# Helix recognition on a NifU family Fe-S cluster assembly protein

The target is a SUF system NifU family protein from an Erysipelotrichia bacterium, part of the machinery that assembles iron-sulfur clusters. The site is a mostly helical surface where a hydrophobic patch lies among charged side chains.

Target sequence: MHTIKDNPILKREIMMDHYESPRNFQLSNDSFYRQIHVYSQSCQDDIHLQILINKDIIEDVRFEGKACVIATAATSIMTELIKGCSIKQANEIIENYFAMINQKEYDENLLKEAVALETIGKQANRISCATLSWNGLKELLNENEKKQSESNKN

Starting minibinder, 72 residues: LSEEELEEFREMARKFADQMAFLIESKAVELEEASGNGSRSERIILEFLDEMERLYRRFRRRMERRFVRRRQ

Folding the sequences together gives this model.
């Protein structure tokens, strides 16, 4: 019982820690951050997510909002996983997260603390909470690709 | 109480409720997986919610009596 995958108590402790002490939990007023608002009526989750991208590197990831334990923890963990990644690395992490939630094979080493959310994938009524901000991140990264094709070459 | 202090207390209550809901639901899932019996998990959740309601009503009555005595 030394890995997160095999330790249900550790999974709950990780989620509670990220709920009580969410990481990167402050929005920036800097206009260079890209922002999205994601919410779910079923979970009453309301989250604002920001990313700052410079030269294909996600330099910073931030969020604020009010959400349940699962949505808050999933978002907090995501911000730590994605911060510092290239867009390619971030997309690989996202693919593995959704594979894990959908009960498919995934790379445990890429997901690190996000493995705490593995069992939520077995609970259909809680999946939306676990994926809310990850869907927001996918949308932000897609928007960034569009803007890079239109980017200012000053 | 200021509007800010009142909002702080409301936020504490919301977070407490979120944490309790998460823990109860997590325990119910663990029991269901161990036994394969969803009705057992459901009964345990309902019994726990009933107990929490009784504790809350007891606490509320105690606070209400305390506030009435202060005004007398």
């Amino acid at each position: 019982m030394h890995t997160i995958k095999d330790n249900p108590i550790l999974k709950r402790e990780i989620m509670m820690d990220h709920y009580e002490s969410p990481r990167n939990f402050q929005l920036s007023n800097d206009s260079f951050y890209r922002q999205i608002h994601v919410y779910s009526q079923s979970c009453q989750d309301d989250i604002h997510l920001q990313i700052l991208i410079n030269k294909d590197i996600i330099e910073d990831v931030r969020f604020e909002g009010k959400a349940c334990v699962i949505a808050t923890a999933a978002t907090s963990i995501m911000t730590e996983l994605i911060k510092g990644c290239s867009i390619k690395q971030a997309n690989e992490i996202i693919e593995n997260y959704f594979a894990m939630i959908n009960q498919k094979e995934y790379d445990e080493n890429l997901l690190k603390e996000a493995v705490a959310l593995e069992t939520i994938g077995k609970q259909a009524n809680r999946i939306s909470c676990a994926t809310l901000s990850w869907n927001g991140l996918k949308e932000l990264l897609n928007e960034n690709e569009k803007k890079q094709s239109e980017s200012n070459k000053n | 109480l200021s509007e800010e202090e009142l909002e702080e207390f409301r936020e504490m209550a919301r977070k407490f409720a979120d944490q309790m809901a998460f823990l109860i639901e997590s325990k119910a899932v663990e029991l269901e997986e161990a036994s394969g019996n969803g009705s057992r998990s459901e009964r345990i959740i309902l019994e726990f919610l009933d107990e929490m309601e009784r504790l809350y009503r007891r606490f509320r009555r105690r606070m209400e009596r305390r506030f009435v005595r202060r005004r007398q």

All structures here are computed, and every statement about binding is a prediction drawn from a modeled interface rather than a measurement.

The starting binder lays its helix 1 across the patch formed by target M15, M16, V69 and I70, reaching target Y19 and K66 on one side and Q123 and R126 on the other. Each round makes one or more replacements in the best design so far, called the reference, and is judged against it.

## The binding face of helix 1

Round 1 makes Q19R. Binder Q19 rests against target M16 and Y19 and hydrogen-bonds to target E20. The variant is predicted to bind more weakly. It has no reliable modeled pose, so the cause is uncertain, but a nearby glutamate is evidently not enough to favor arginine.

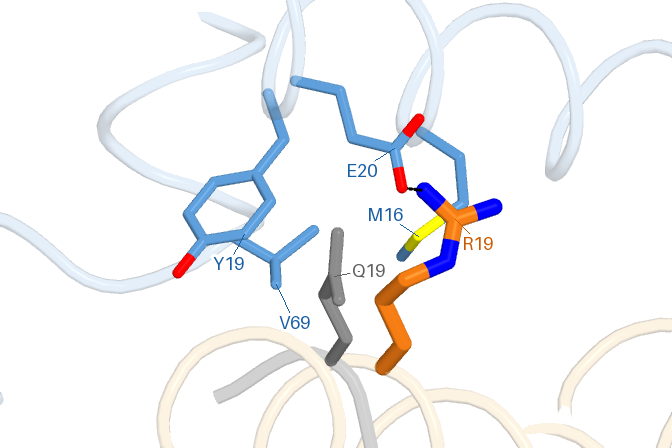
Q19R, with the old side chain in gray, the new one in orange, and target M16, Y19, E20 and V69 in blue. The close-ups each come from a single predicted structure, whose polar contacts are dashed; the text goes by what most predictions agree on, which may be fewer bonds.

In round 2, E33R reverses the charge of a binder glutamate that only grazes target K122. The predicted effect is negative, and the binder cannot be placed with confidence. Repulsion from the lysine is one possible explanation.

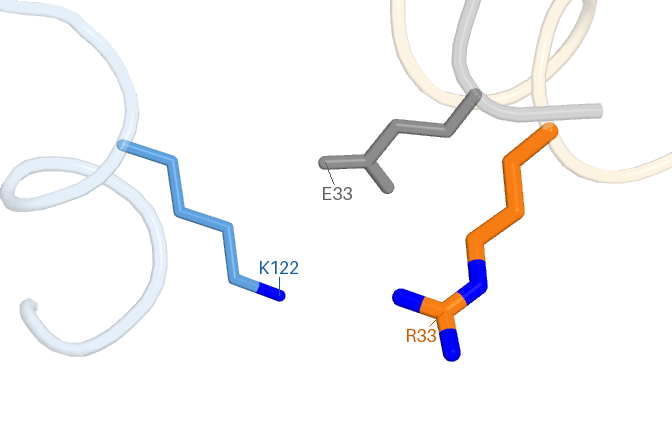
E33R beside target K122.

Binder E11 forms a salt bridge with target K66, and round 3 replaces it through E11L. The result is a predicted loss, with the binding geometry unresolved. Leucine cannot pair with a charge, which may account for the cost.

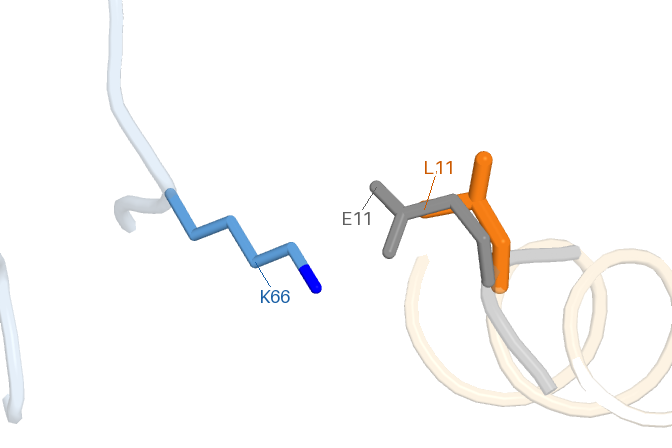
E11L beside target K66.

Round 4 tries F22I. The binder's phenylalanine sits among target R12, M15, M16, V69 and I70. This variant underperforms in silico and yields no trustworthy complex. Isoleucine is also hydrophobic, but its shorter, branched side chain probably covers the patch less well than a flat ring.

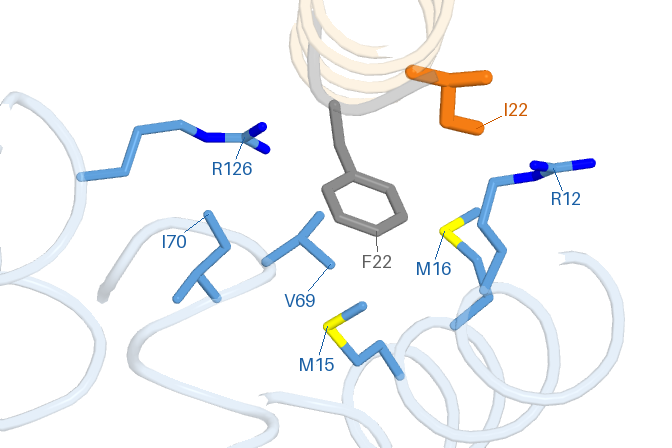
F22I laid onto the earlier design's pose, with target R12, M15, M16, V69, I70 and R126.

Round 5 introduces D18T where the binder's aspartate both touches and hydrogen-bonds to target Y19. Binding is predicted to weaken, and the new contacts cannot be established. A threonine hydroxyl may be a poorer partner for tyrosine than a carboxylate is.

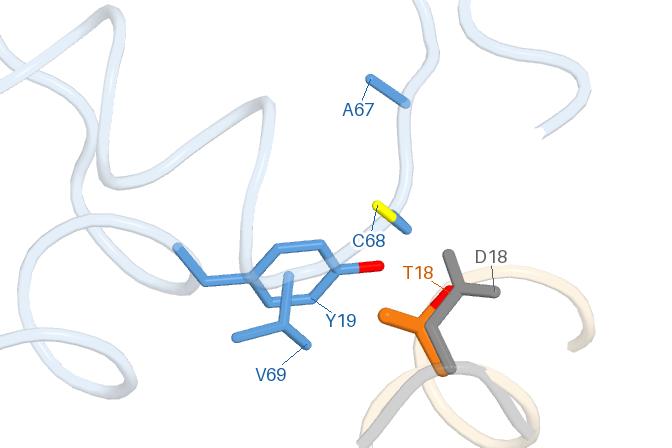
D18T laid onto the earlier design's pose, near target Y19, A67, C68 and V69.

With Q19H, round 6 returns to the glutamine that meets target M16, Y19 and E20. The predicted effect is negative, and no dependable pose emerges. The rigid histidine ring may fit this spot less readily than glutamine does.

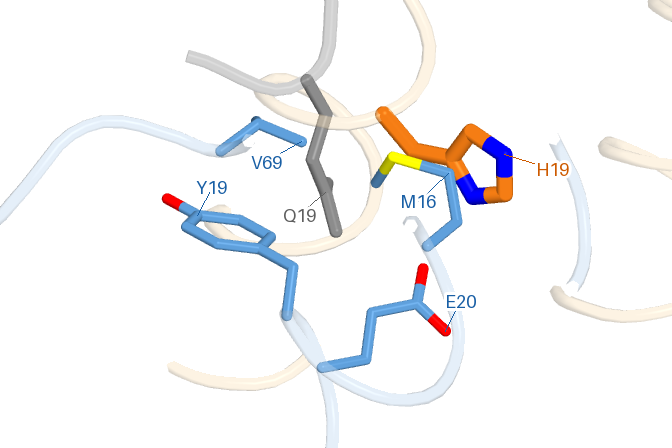
Q19H with target M16, Y19, E20 and V69.

Round 7 makes E11Y at the salt bridge to target K66. It gives a predicted loss and leaves the binder's placement uncertain. Since both leucine and tyrosine fall short here, the negative charge is probably what matters. The starting design is still the reference.

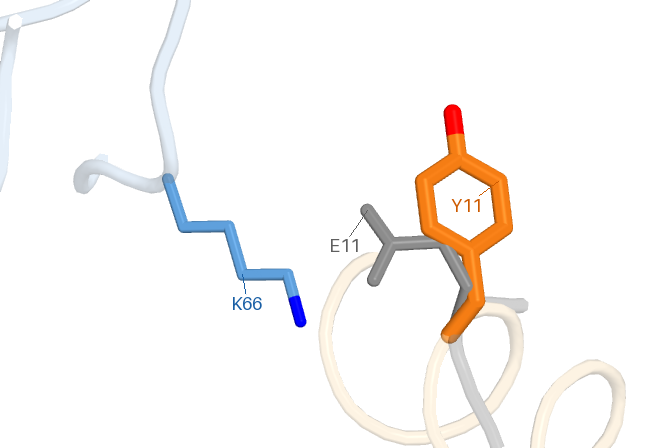
E11Y beside target K66.

## The connecting loop and helix 2

Round 8 makes N37D in the binder's loop, where the asparagine has no stable contact with the target. The predicted gain is large, and N37D is carried forward. D37 has no stable target contact either, but the interface shifts elsewhere. Binder E47, on helix 2, now lies against target I9, and binder Q19 moves its hydrogen bond from target E20 to the backbone of target M16. Binder K27 approaches the like-charged target R12, while binder R14 and V29 stop packing against target K66 and Q123, respectively. The loop may influence how the helices sit, although these mixed changes do not explain the size of the gain.

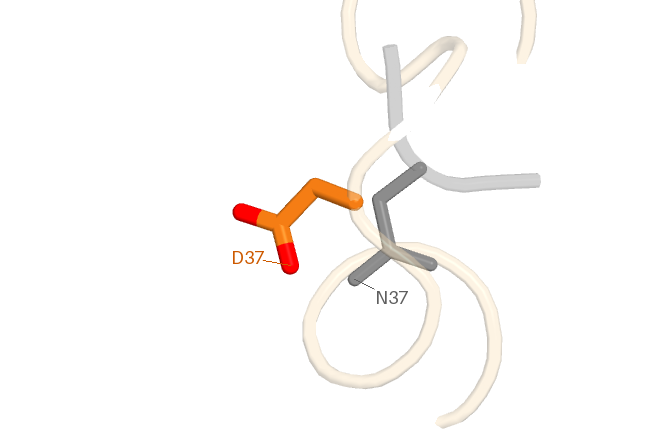
N37D, with the old binder laid onto the new pose and no target residue close enough to draw.

In round 9, E47D shortens the binder glutamate that lies against target I9. The variant is predicted to bind far more weakly. D47 makes no lasting target contact, binder E51 also leaves I9, and helix 1 reverts toward its starting contacts. Because the charge is unchanged, side-chain reach or aspartate's lower helix propensity is the likely cause.

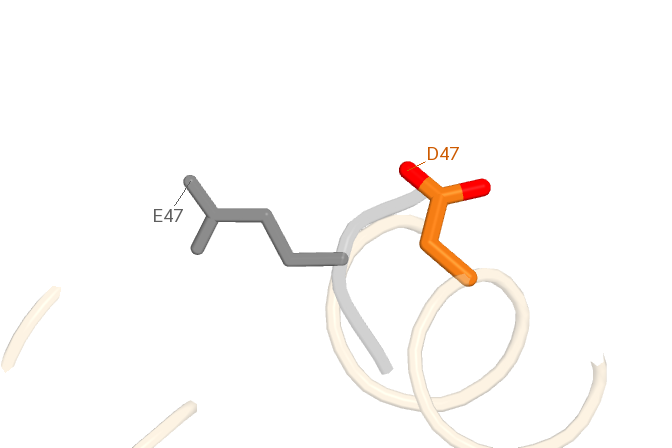
E47D, with the old binder laid onto the new pose and no target residue near enough to show.

## Around target M16, R12 and R126

Round 10 tries Q19M. In the reference, this glutamine contacts target M16 and Y19 and hydrogen-bonds to the M16 backbone. The variant outperforms in silico and becomes the reference. Binder M19 nestles against target M16, Y19 and E20. Binder K15 gains a hydrogen bond to the target Y19 backbone, and binder R58 a salt bridge to target E20. Taken with the arginine and histidine results, this suggests that the position suits a neutral, flexible side chain, and that packing matters more than its own hydrogen bond.

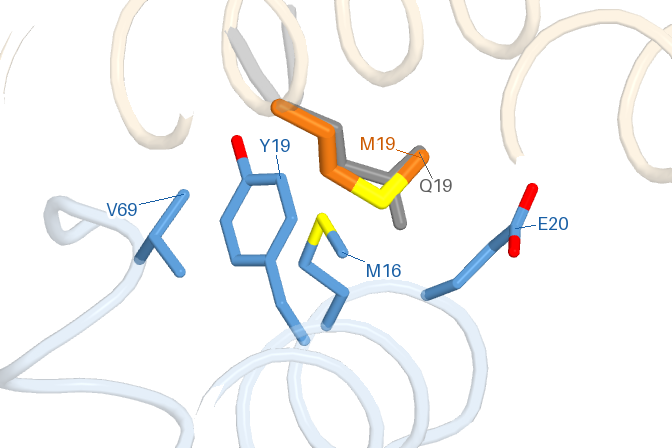
Q19M with target M16, Y19, E20 and V69.

Round 11, E25Q, neutralizes the binder's salt-bridge partner for target R126. Predicted binding is essentially unchanged, and the reference keeps E25. Q25 hydrogen-bonds to the same arginine, while binder R14 comes near the like-charged target K66. A polar group with the same reach appears able to stand in for the charge.

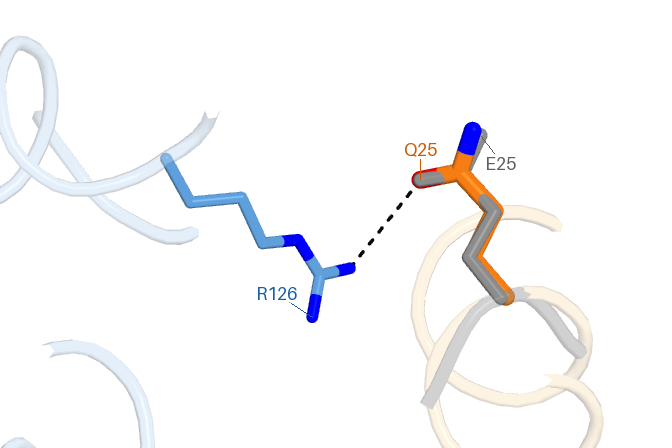
E25Q beside target R126.

Binder E51 touches target I9 and forms a salt bridge with target R12. Round 12 reverses its charge with E51R, and the predicted effect is negative. R51 pairs with target E13 and packs against E13 and M16, but it also sits near the positive R12. That target arginine gains contacts with binder L23 and E47 yet loses its bridge to binder E30. Binder E25 loses its bridge to target R126, and binder K15 its hydrogen bond to target Y19. The new pairings apparently do not repay the disruption.

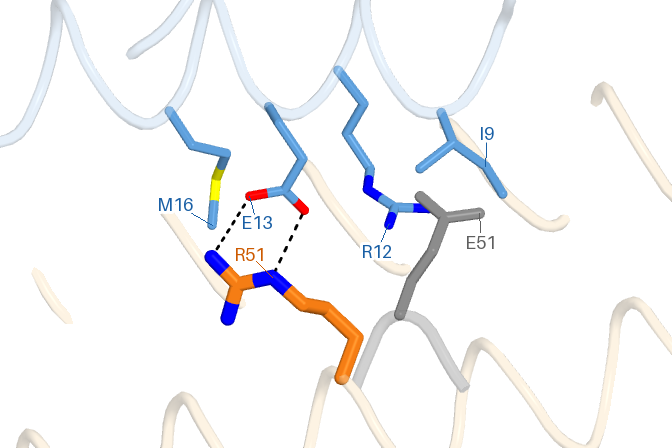
E51R among target I9, R12, E13 and M16.

Round 13 makes L23R at a binder leucine that only brushes target R12. A large predicted loss follows. R23 makes scant contact with target M16, while binder E47 leaves target I9, and the binder's K15 hydrogen bond and E25 salt bridge disappear. A long, positive side chain is probably hard to accommodate between the target's methionine and arginine.

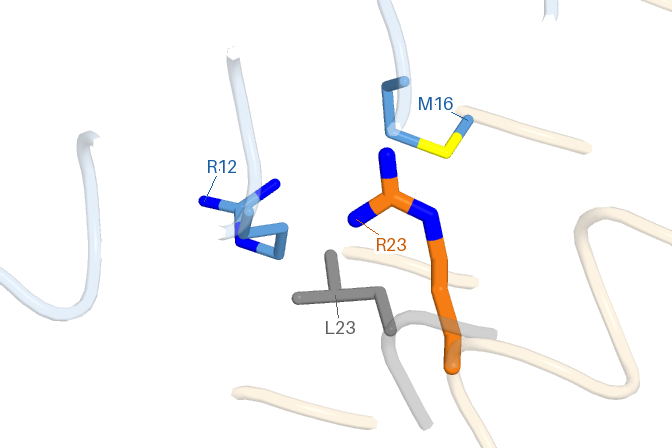
L23R near target R12 and M16.

## The flanks of the hydrophobic patch

Round 14 combines V29F/E42A. Binder V29 contacts target Q123, whereas E42, on helix 2, has no persistent target contact. This design is predicted to bind more tightly, and both replacements join the reference. F29 spans target K122 and Q123, and A42 stays out of the interface. Binder L23 now packs against target R12 and M16, although binder R14 nears the like-charged target K66. The larger ring plausibly covers more surface, but neither replacement is tested alone, so the credit cannot be assigned.

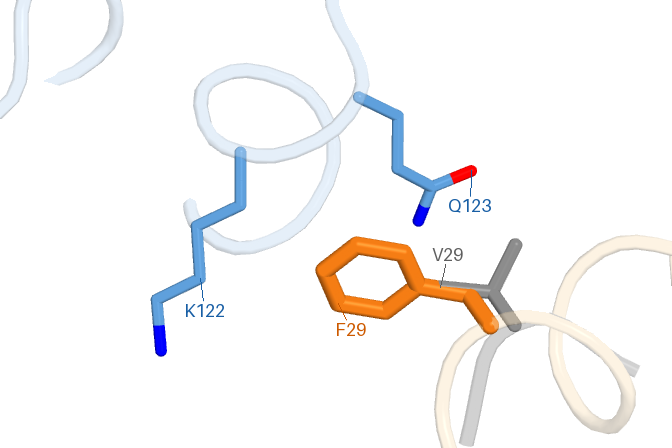
V29F with target K122 and Q123.

Round 15 shortens two binder glutamates with E25D/E51D. E25 lies along target R126 and forms a salt bridge with it, while E51 touches target I9 and pairs with target R12. The variant underperforms by a wide margin in silico. D25 hardly reaches R126, and D51 keeps the R12 bridge but loses I9. Packing also lapses between binder L23 and target R12, and between binder F29 and target K122. Lost reach is a likely cause, though the share of each replacement is unknown.

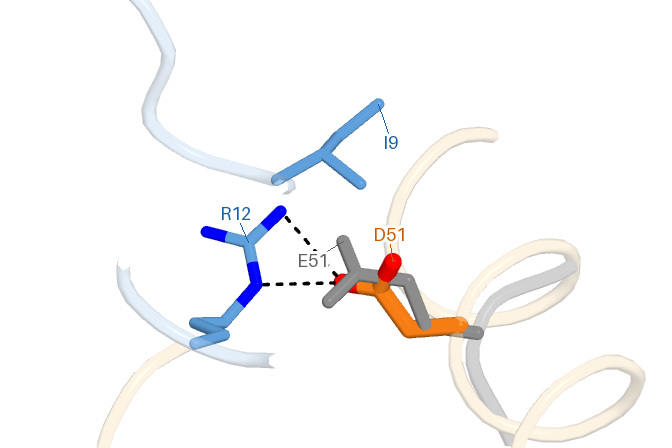
E51D with target I9 and R12.

Round 16 makes K15M/D18Y. Both original binder residues lean on target Y19, and D18 also hydrogen-bonds to it. The predicted effect is strongly negative, with no credible pose to inspect. Exchanging the carboxylate for a bulky ring may spoil the fit, consistent with the predicted loss for D18T, but K15M could also contribute.

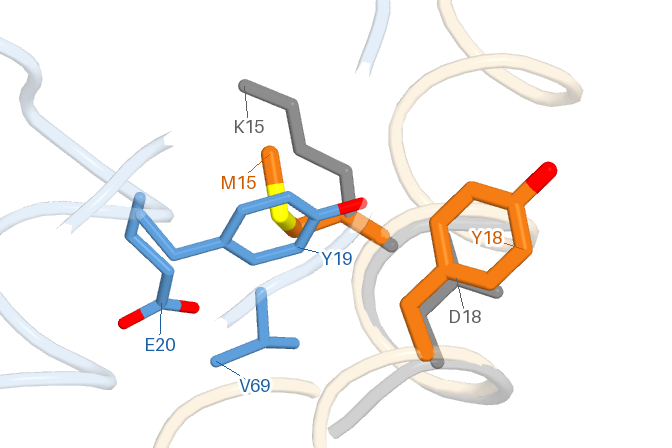
K15M/D18Y laid onto the earlier design's pose, with target Y19, E20 and V69.

## The interface as a whole

The best design carries Q19M/V29F/N37D/E42A. Its interface is modeled with confidence, and it is predicted to bind far more tightly than the starting design.

Final sequence: LSEEELEEFREMARKFADMMAFLIESKAFELEEASGDGSRSARIILEFLDEMERLYRRFRRRMERRFVRRRQ

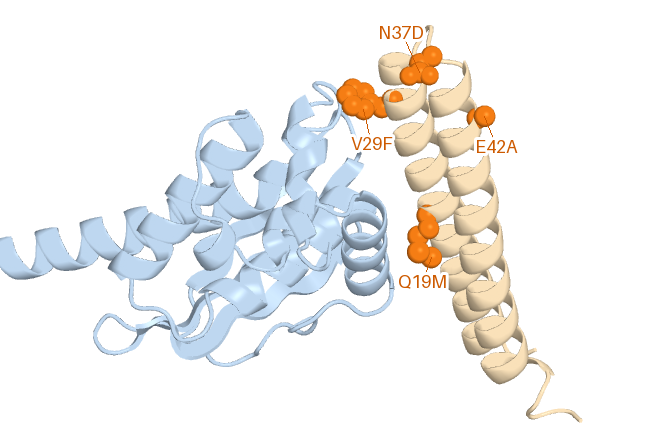
The final complex, with the target in pale blue, the binder in pale orange and the side chains that differ from the start as orange spheres.

The predictions favor a hydrophobic center on helix 1: an aromatic F22 on the target's patch, a flexible M19 against target M16 and Y19, and L23 against target R12 and M16. On the flanks they favor binder E11 opposite target K66, D18 at target Y19, and glutamate or glutamine at binder position 25 to reach target R126. They also favor D37 in the binder's loop and, at least together with A42, binder F29 over target K122 and Q123.

Helix 2 completes the modeled interface. Binder E51 joins E30 of helix 1 at target R12, binder R54 pairs with target E13, binder R58 and R62 pair with target E20, and binder L55 rests on target M16.

On the binder, the predictions disfavor arginine at 19, 23, 33 or 51, histidine at 19, isoleucine at 22, and the tested replacements of the acids at 11 and 18. They also disfavor shortening glutamate to aspartate at 47, or at 25 and 51 together, which suggests that this target needs enough reach as well as complementary charge.